# A minibinder meets an anti-sigma factor antagonist

Let's begin with a tyrosine. It was the only aromatic residue at our site on the target, a bacterial anti-sigma factor antagonist, and it sat on a helix among aliphatic, polar and positively charged neighbors. Facing it was a minibinder of 66 residues.

Here is the target: MKIKSRIDESIAILEIEGSLSSEEKLIFEKEINQYVEKKLNLVLDLSKVTFIDSTTLGSLVKYYSIYRKENKHILMASINRQIYDVFQLTGIAKQIQIFDSTQKAIDFIRGS

And the starting binder: MPSRNLFDYLLYLLENEGYDDIDLQYLYPADDGGLEVELYVYKDGERRFIILYVDKDGDVTEIYRQ

Here is the predicted structure of the unmutated complex.
Amino acid sequence: MKIKSRIDESIAILEIEGSLSSEEKLIFEKEINQYVEKKLNLVLDLSKVTFIDSTTLGSLVKYYSIYRKENKHILMASINRQIYDVFQLTGIAKQIQIFDSTQKAIDFIRGS
Amino acid sequence: MPSRNLFDYLLYLLENEGYDDIDLQYLYPADDGGLEVELYVYKDGERRFIILYVDKDGDVTEIYRQ
């Protein structure tokens, strides 16, 4: 797993490459926690993610709860069809908004 | 009461039952098109094992809690 991050005018953007699995949980959560501490909105760019396991689903619930309590956005962008189907079945897609691209997620935050 | 989807159920555990972490261990396909979900929840350094069933429509039932 590889994470590239940047800040675009108070929006943290995490581009994730590879698999999100239990071995990678600590790295994934460490990256997000620093942006939680800075009180930045978060966009997860999943365009290069090939696999998400059950551990990642638990992390998404946890960070959604944190972001909701802070009145900040946690959004997702550019997921493949297989991951989208899992997010539909589990209800993630009903709560964490998913965009076709990172730029559309950024535009959503700035237009709200 | 059971949530209409897995995400909402897990959120309920964190926000209403006071767990501070969740670790989904396994998702197993069931014969009827649903999922059996095995997870741990954590509070105050203690963990509990929970088994949920998610039907094909996404509705959640808690089968077991340690």

Every structure and binding outcome you'll hear about was predicted by computer, and none was measured. At each step, a script made substitutions in the working design, meaning the best binder up to that point.

## The binder's first helix and its neighbors

With p.Phe7Leu, p.Leu11Ser and p.Glu15Leu, predicted binding weakened sharply. On the binder's first helix, Phe7 had nestled among target Val61, Tyr64, Gly91, Ile92, Gln95 and Ile96. Binder Leu11 had also leaned on that tyrosine, and binder Glu15 had formed a salt bridge with target Arg68. The variant could not be placed reliably, so I can't say which loss mattered. The starting design stayed.

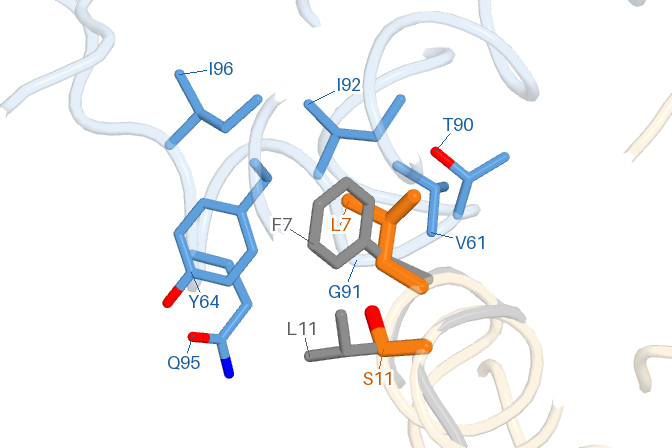
Here are p.Phe7Leu and p.Leu11Ser overlaid on the earlier pose near target Val61, Tyr64 and Ile92, with old side chains gray, new ones orange and target residues blue. Only one of the repeated predictions is pictured each time, with dashes for its possible hydrogen bonds; the text goes by what most predictions agree on, which may be fewer bonds.

Modelled engagement of the target by the p.Leu14Val variant persisted essentially unchanged. Binder Leu14 had rested against target Val61 and Lys62, while the shorter valine only grazed target Val61 and Ser65. Gains elsewhere, including a hydrogen bond from the backbone of binder Ile22 to target Lys25, may have compensated. The working design kept its leucine.

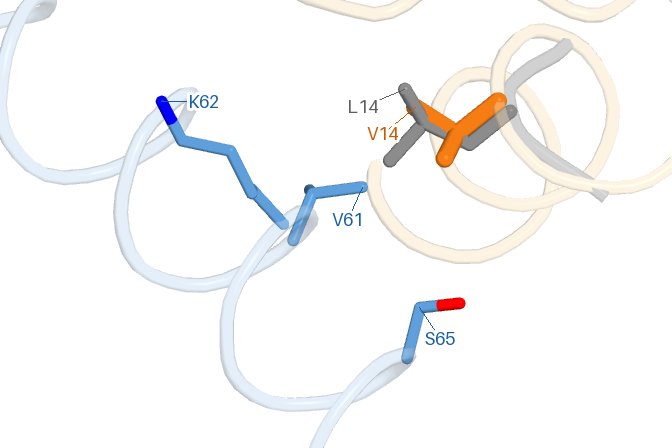
This is p.Leu14Val beside target Val61, Lys62 and Ser65.

The next step assessed p.Leu11Ile, p.Leu14Val, p.Asp21Gly and p.Leu35Val; the binder was predicted to underperform the working design badly, and was dropped. Binder Asp21, on the first strand, had paired with target Lys62, and binder Leu35, on the second, had met target Leu89. No dependable structure emerged, though two beta-branched residues in a helix and a flexible glycine in a strand could have unsettled the fold.

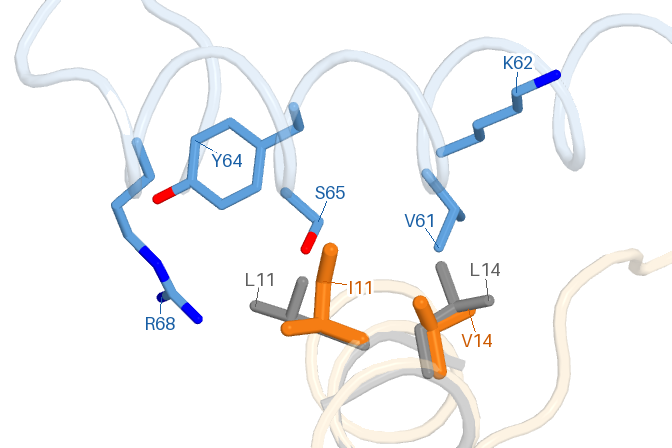
Here p.Leu11Ile and p.Leu14Val appear with target Val61, Lys62, Tyr64 and Ser65.

If I had to sum up the prediction for p.Phe7Trp, p.Asp23Asn and p.Lys56Asp in a word, it'd be worse. Tryptophan kept the phenylalanine's partners and also reached target Leu60, but binder Leu6 lost its backbone hydrogen bond with target Thr90. Perhaps the larger ring nudged the helix, although the other substitutions also gave up faint contacts with target Lys25 and Leu89. None was kept.

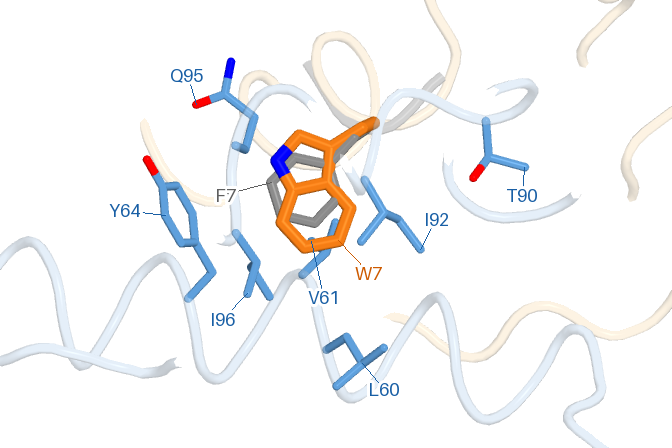
This is p.Phe7Trp among target Leu60, Val61, Tyr64, Thr90 and Ile92.

Basically, p.Leu6Ser pushed predicted binding downward, so the leucine stayed. Near the start of the helix, binder Leu6 had lain against target Thr90 and shared a backbone hydrogen bond with it. Serine offered a hydrogen bond to that threonine's backbone but lost the packing, which suggested that nonpolar bulk was worth more here.

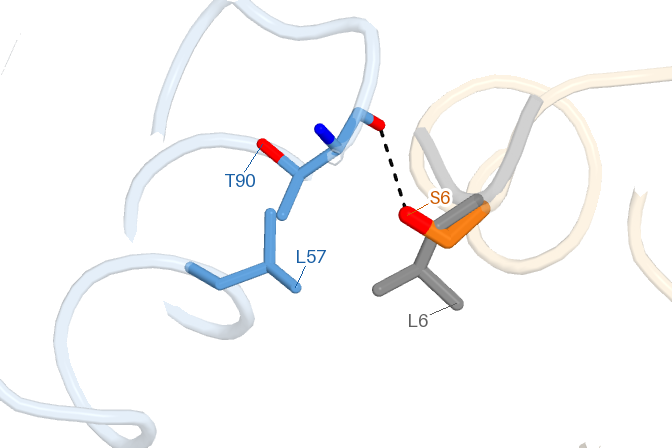
Here is p.Leu6Ser next to target Leu57 and Thr90.

With p.Asn5Asp, p.Phe7Tyr, p.Leu24Trp and p.Lys56Glu, computed binding weakened drastically, and the set was discarded. Binder Asn5, in the loop before the helix, had touched target Gly91, and binder Leu24, on the first strand, had met target Ser54. A buried hydroxyl at binder position 7 or a bulky ring at 24 might have been costly, but without a trustworthy pose those remained guesses.

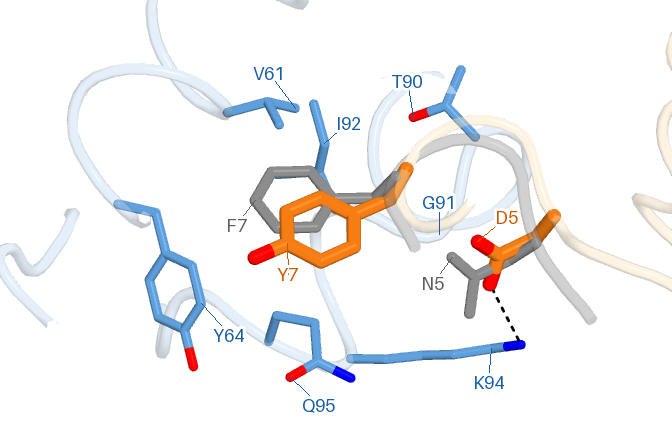
These are p.Phe7Tyr and p.Asn5Asp near target Tyr64, Gly91, Lys94 and Gln95.

Predicted engagement by the p.Glu15Ala variant waned. The binder's glutamate had hydrogen-bonded to target Ser65, lain along target Lys69 and bridged to target Arg68. Alanine held none of them, and binder Leu14 also slipped off target Lys62. This positive patch seemed to reward an acidic partner, and the glutamate remained.

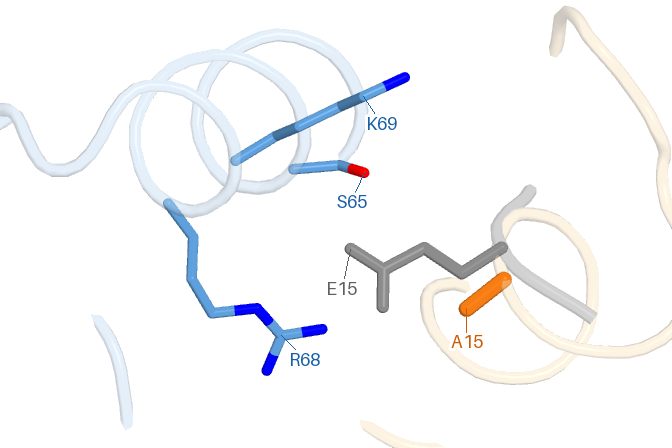
Here p.Glu15Ala faces target Ser65, Arg68 and Lys69.

When p.Leu6Lys, p.Leu10Val and p.Asp21Ile were assessed, the binder fell far short of the working design in predicted binding and was set aside. The substitutions put a charge where leucine had met target Thr90, shortened a helix side chain facing target Val61, and removed the acid paired with target Lys62. The modelled placement was too uncertain to separate these effects.

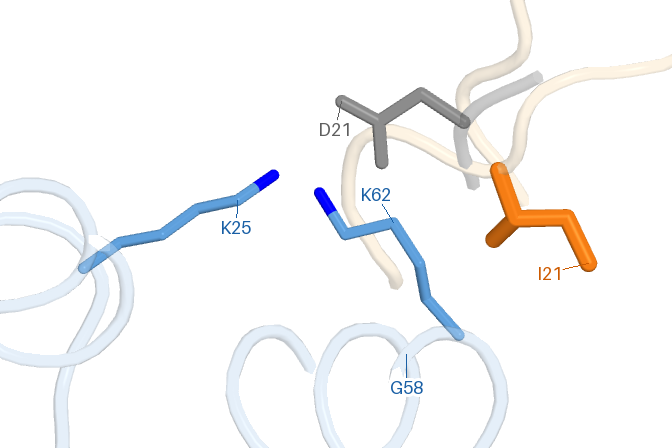
This is p.Asp21Ile, superimposed on the earlier pose, with target Lys25, Gly58 and Lys62.

## The first strand and the ends of the helix

My word for p.Asn5Thr, p.Asp8Gln and p.Leu27Arg, going by the prediction, would be better. Binder Thr5 still touched target Gly91, binder Gln8 rested against target Gln95 where aspartate had hydrogen-bonded, and binder Arg27 gave up the leucine's contact with target Ser54. Meanwhile, binder Leu6 and Phe7 reached target Leu57, and the ring also met target Leu60. That added nonpolar contact may have helped, though no single substitution could claim it. All three entered the working design.

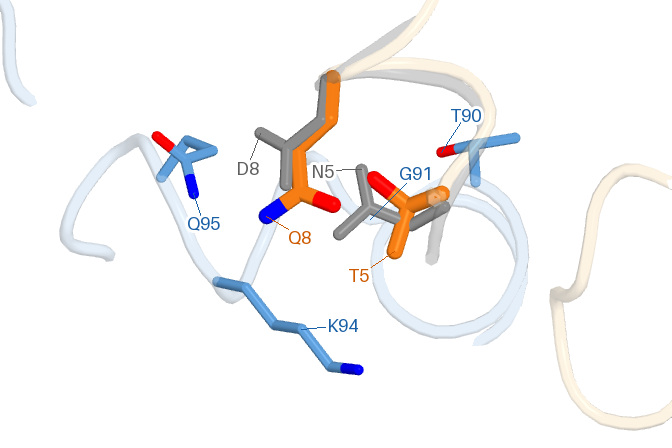
Here are p.Asn5Thr and p.Asp8Gln beside target Thr90, Gly91, Lys94 and Gln95.

Put simply, p.Leu24Val pushed computed binding upward, and it was kept. Like the leucine, valine lay against target Ser54 and hydrogen-bonded to it through the binder's backbone, but it no longer reached target Leu57. The contacts alone didn't explain the gain. Possibly a compact, beta-branched residue suited both the strand and the available space.

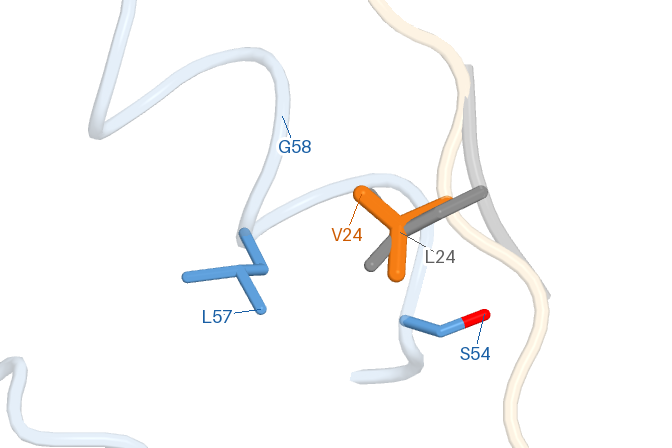
This is p.Leu24Val opposite target Ser54, Leu57 and Gly58.

With p.Glu15Asp and p.Leu35His, predicted binding held about steady. The shorter acid kept the hydrogen bond to target Ser65 and formed salt bridges with target Arg68 and Lys69, so charge seemed to matter more than reach. Histidine lost the leucine's contact with target Leu89, and binder Leu6 lost its backbone bond to target Thr90. The working design did not change.

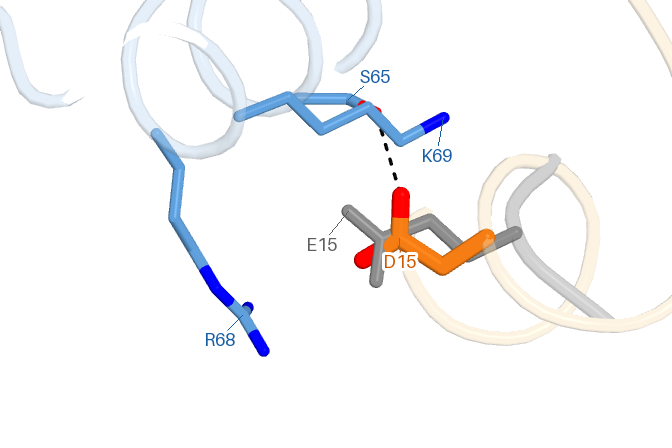
Here is p.Glu15Asp with target Ser65, Arg68 and Lys69.

## Along the target helix from Gly58 to Lys69

Modelled engagement by the variant carrying p.Leu14Tyr, p.Leu35His, p.Glu38Ala and p.Val54Leu intensified, and it became the working design. Binder Tyr14 preserved the packing against target Val61 and Lys62 and added a hydrogen bond to the backbone of target Gly58, where the absence of a side chain left room to approach. Binder Asp21 gained a salt bridge with target Lys25, although binder Thr5 and Leu6 shed some contacts. The other new residues, all on strands, made no lasting contact with the target. Tyrosine was therefore a plausible contributor, but it was never tested alone.

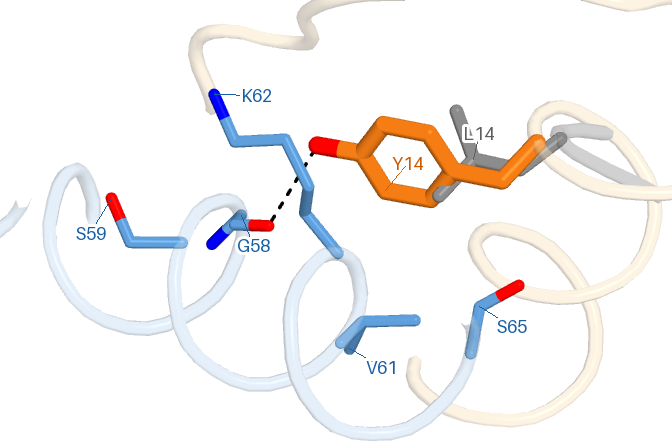
This is p.Leu14Tyr alongside target Gly58, Val61 and Lys62.

Assessed together, p.Tyr14Met, p.Glu15Ser, p.Ile22Gln and p.Lys56Leu gave a binder expected to underperform the working design by a wide margin. Methionine retained target Lys62 but lost target Val61 and the bond to target Gly58. Serine merely brushed target Ser65, with no charge to offer target Arg68. Binder positions 22 and 56 had made only glancing contacts, so the helix losses seemed the likelier cause. Nothing was adopted.

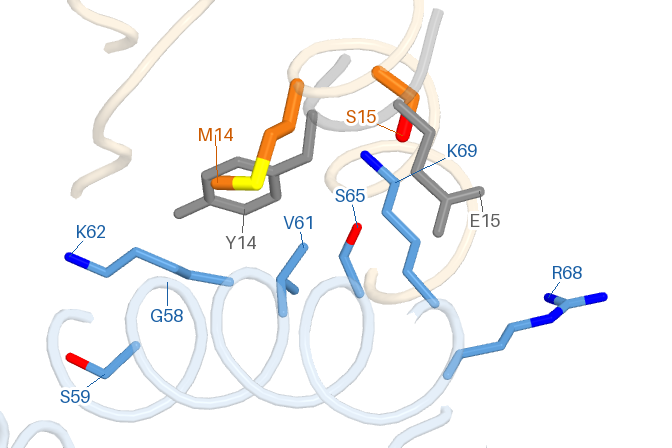
Here p.Tyr14Met and p.Glu15Ser face target Gly58, Val61, Lys62, Ser65 and Arg68.

In a word, the prediction for p.Glu15Asp on its own was neutral. Aspartate again bonded to target Ser65 and paired with target Arg68 and Lys69. Set beside the alanine result, that suggested either acid could serve this patch. Glutamate stayed in place.

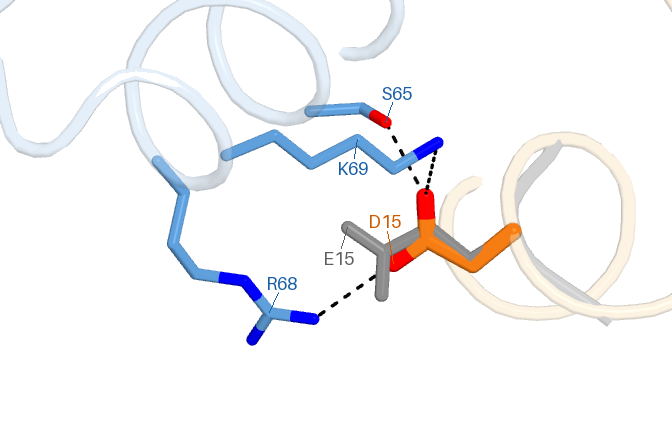
This view shows p.Glu15Asp near target Ser65, Arg68 and Lys69.

Basically, p.Thr5Asn, p.Tyr14Leu and p.Val24Leu, all returns to starting residues, pushed predicted binding downward. Asparagine still touched target Gly91, but binder Leu14 could not hydrogen-bond to target Gly58, and binder Leu24 regained target Leu57 while losing the backbone bond to target Ser54. This fitted the earlier steps without isolating a cause, and the working design stood.

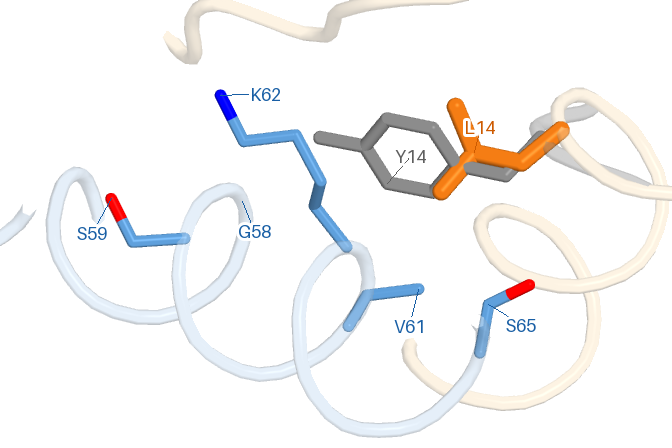
Here is p.Tyr14Leu beside target Gly58, Val61 and Lys62.

## The strand edge and the pocket by target Tyr64

With p.Asp23Thr and p.Arg27Ile, computed binding improved, and both joined the working design. Binder Thr23 settled against target Lys25, where aspartate had only skimmed target Thr55. Binder Ile27 lightly met target Ser54, Leu57, Leu89 and Thr90, whereas arginine had found no regular partner. The backbones of binder Val24 and Gln25 gained hydrogen bonds to target Thr55 and Ser54, respectively, and binder His35 reached target Leu89. Two strand-favoring, beta-branched residues may together have seated this edge more closely.

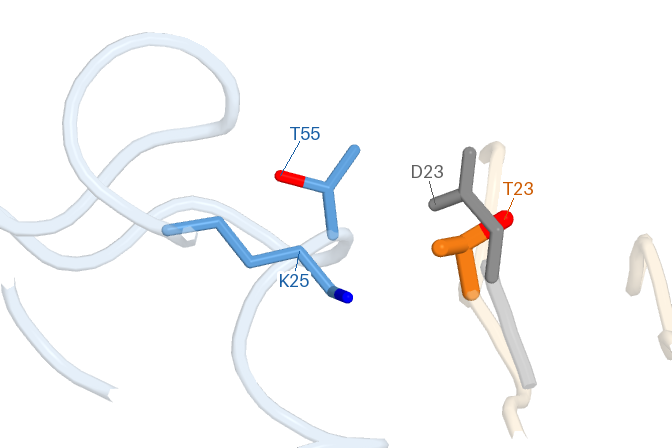
This is p.Asp23Thr with target Lys25 and Thr55.

Predicted engagement by the p.Val24Phe variant waned steeply, so valine stayed. The ring touched target Ser54 and Leu57, but the valine's backbone hydrogen bonds to target Ser54 and Thr55 vanished, as did the bond from binder Gln25. I'd infer that the bulk held the strand away from its partners, which also fitted valine's advantage over leucine.

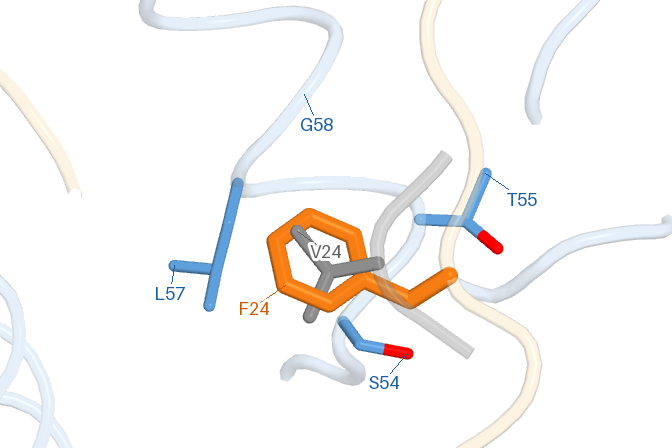
Here p.Val24Phe sits by target Ser54, Thr55, Leu57 and Gly58.

Another step assessed p.Phe7Thr, p.Gln8Asn and p.Ile22Phe; the binder was predicted to trail the working design by a long way, and was not kept. Threonine added hydrogen bonds to the backbone of target Thr90 and Ile92, but surrendered the ring's packing against target Tyr64, Ile92 and Ile96. Binder Asn8 bonded to target Gln95, and binder Phe22 met target Lys25 and Gly58. Elsewhere, binder Tyr14 lost target Gly58 and Val61, and binder Asp21 lost its bridge to target Lys62. The new polar bonds apparently could not repay those combined losses.

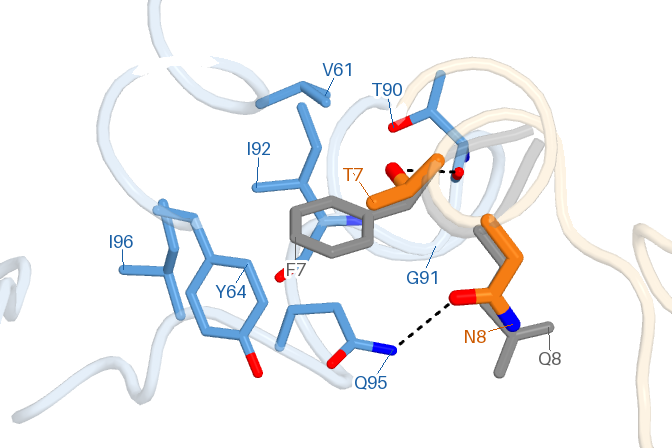
These are p.Phe7Thr and p.Gln8Asn among target Tyr64, Thr90, Ile92, Gln95 and Ile96.

## The whole interface

The best design overall carried p.Asn5Thr, p.Asp8Gln, p.Leu14Tyr, p.Asp23Thr, p.Leu24Val, p.Leu27Ile, p.Leu35His, p.Glu38Ala and p.Val54Leu. It was predicted to bind far better than the starting binder, and its interface was modelled with confidence.

Here is its sequence: MPSRTLFQYLLYLYENEGYDDITVQYIYPADDGGHEVALYVYKDGERRFIILYLDKDGDVTEIYRQ

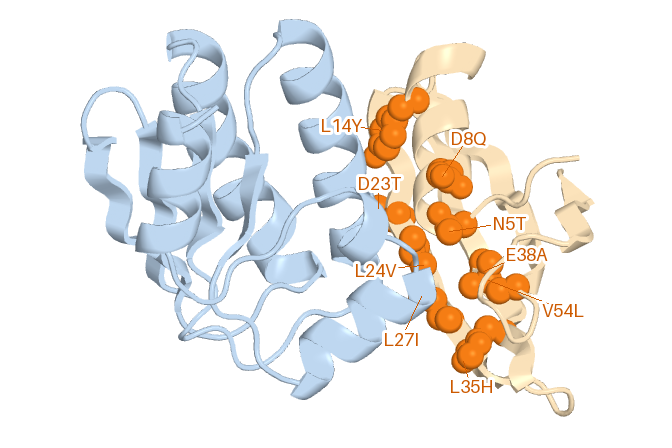
This is the whole final complex, with the target pale blue, the binder pale orange and side chains that differ from the start as orange spheres.

So what did this target want? On the binder's helix, the predictions favored a nonpolar face, with Phe7 in the pocket beside target Tyr64, and leucines at binder positions 6, 10 and 11 covering target Thr90 and Val61. Every variant that replaced the phenylalanine fared worse, though each carried other substitutions too. Farther along, the favored designs had tyrosine at binder position 14, bonding to target Gly58, and an acid at 15, facing target Arg68 and Lys69.

On the binder's first strand, the predictions favored compact valine at position 24, with threonine at 23 and isoleucine at 27 as a pair, leaving the backbone free to bond with target Ser54 and Thr55. Binder Asp21 complemented target Lys25 and Lys62, although it also lay near the like charge of target Glu29 and was never tested alone. What the predictions argued against was a bulky ring at binder position 24, a small polar residue at 6, losing the acid at 15 and, more tentatively, trading the ring at 7 for extra hydrogen bonds.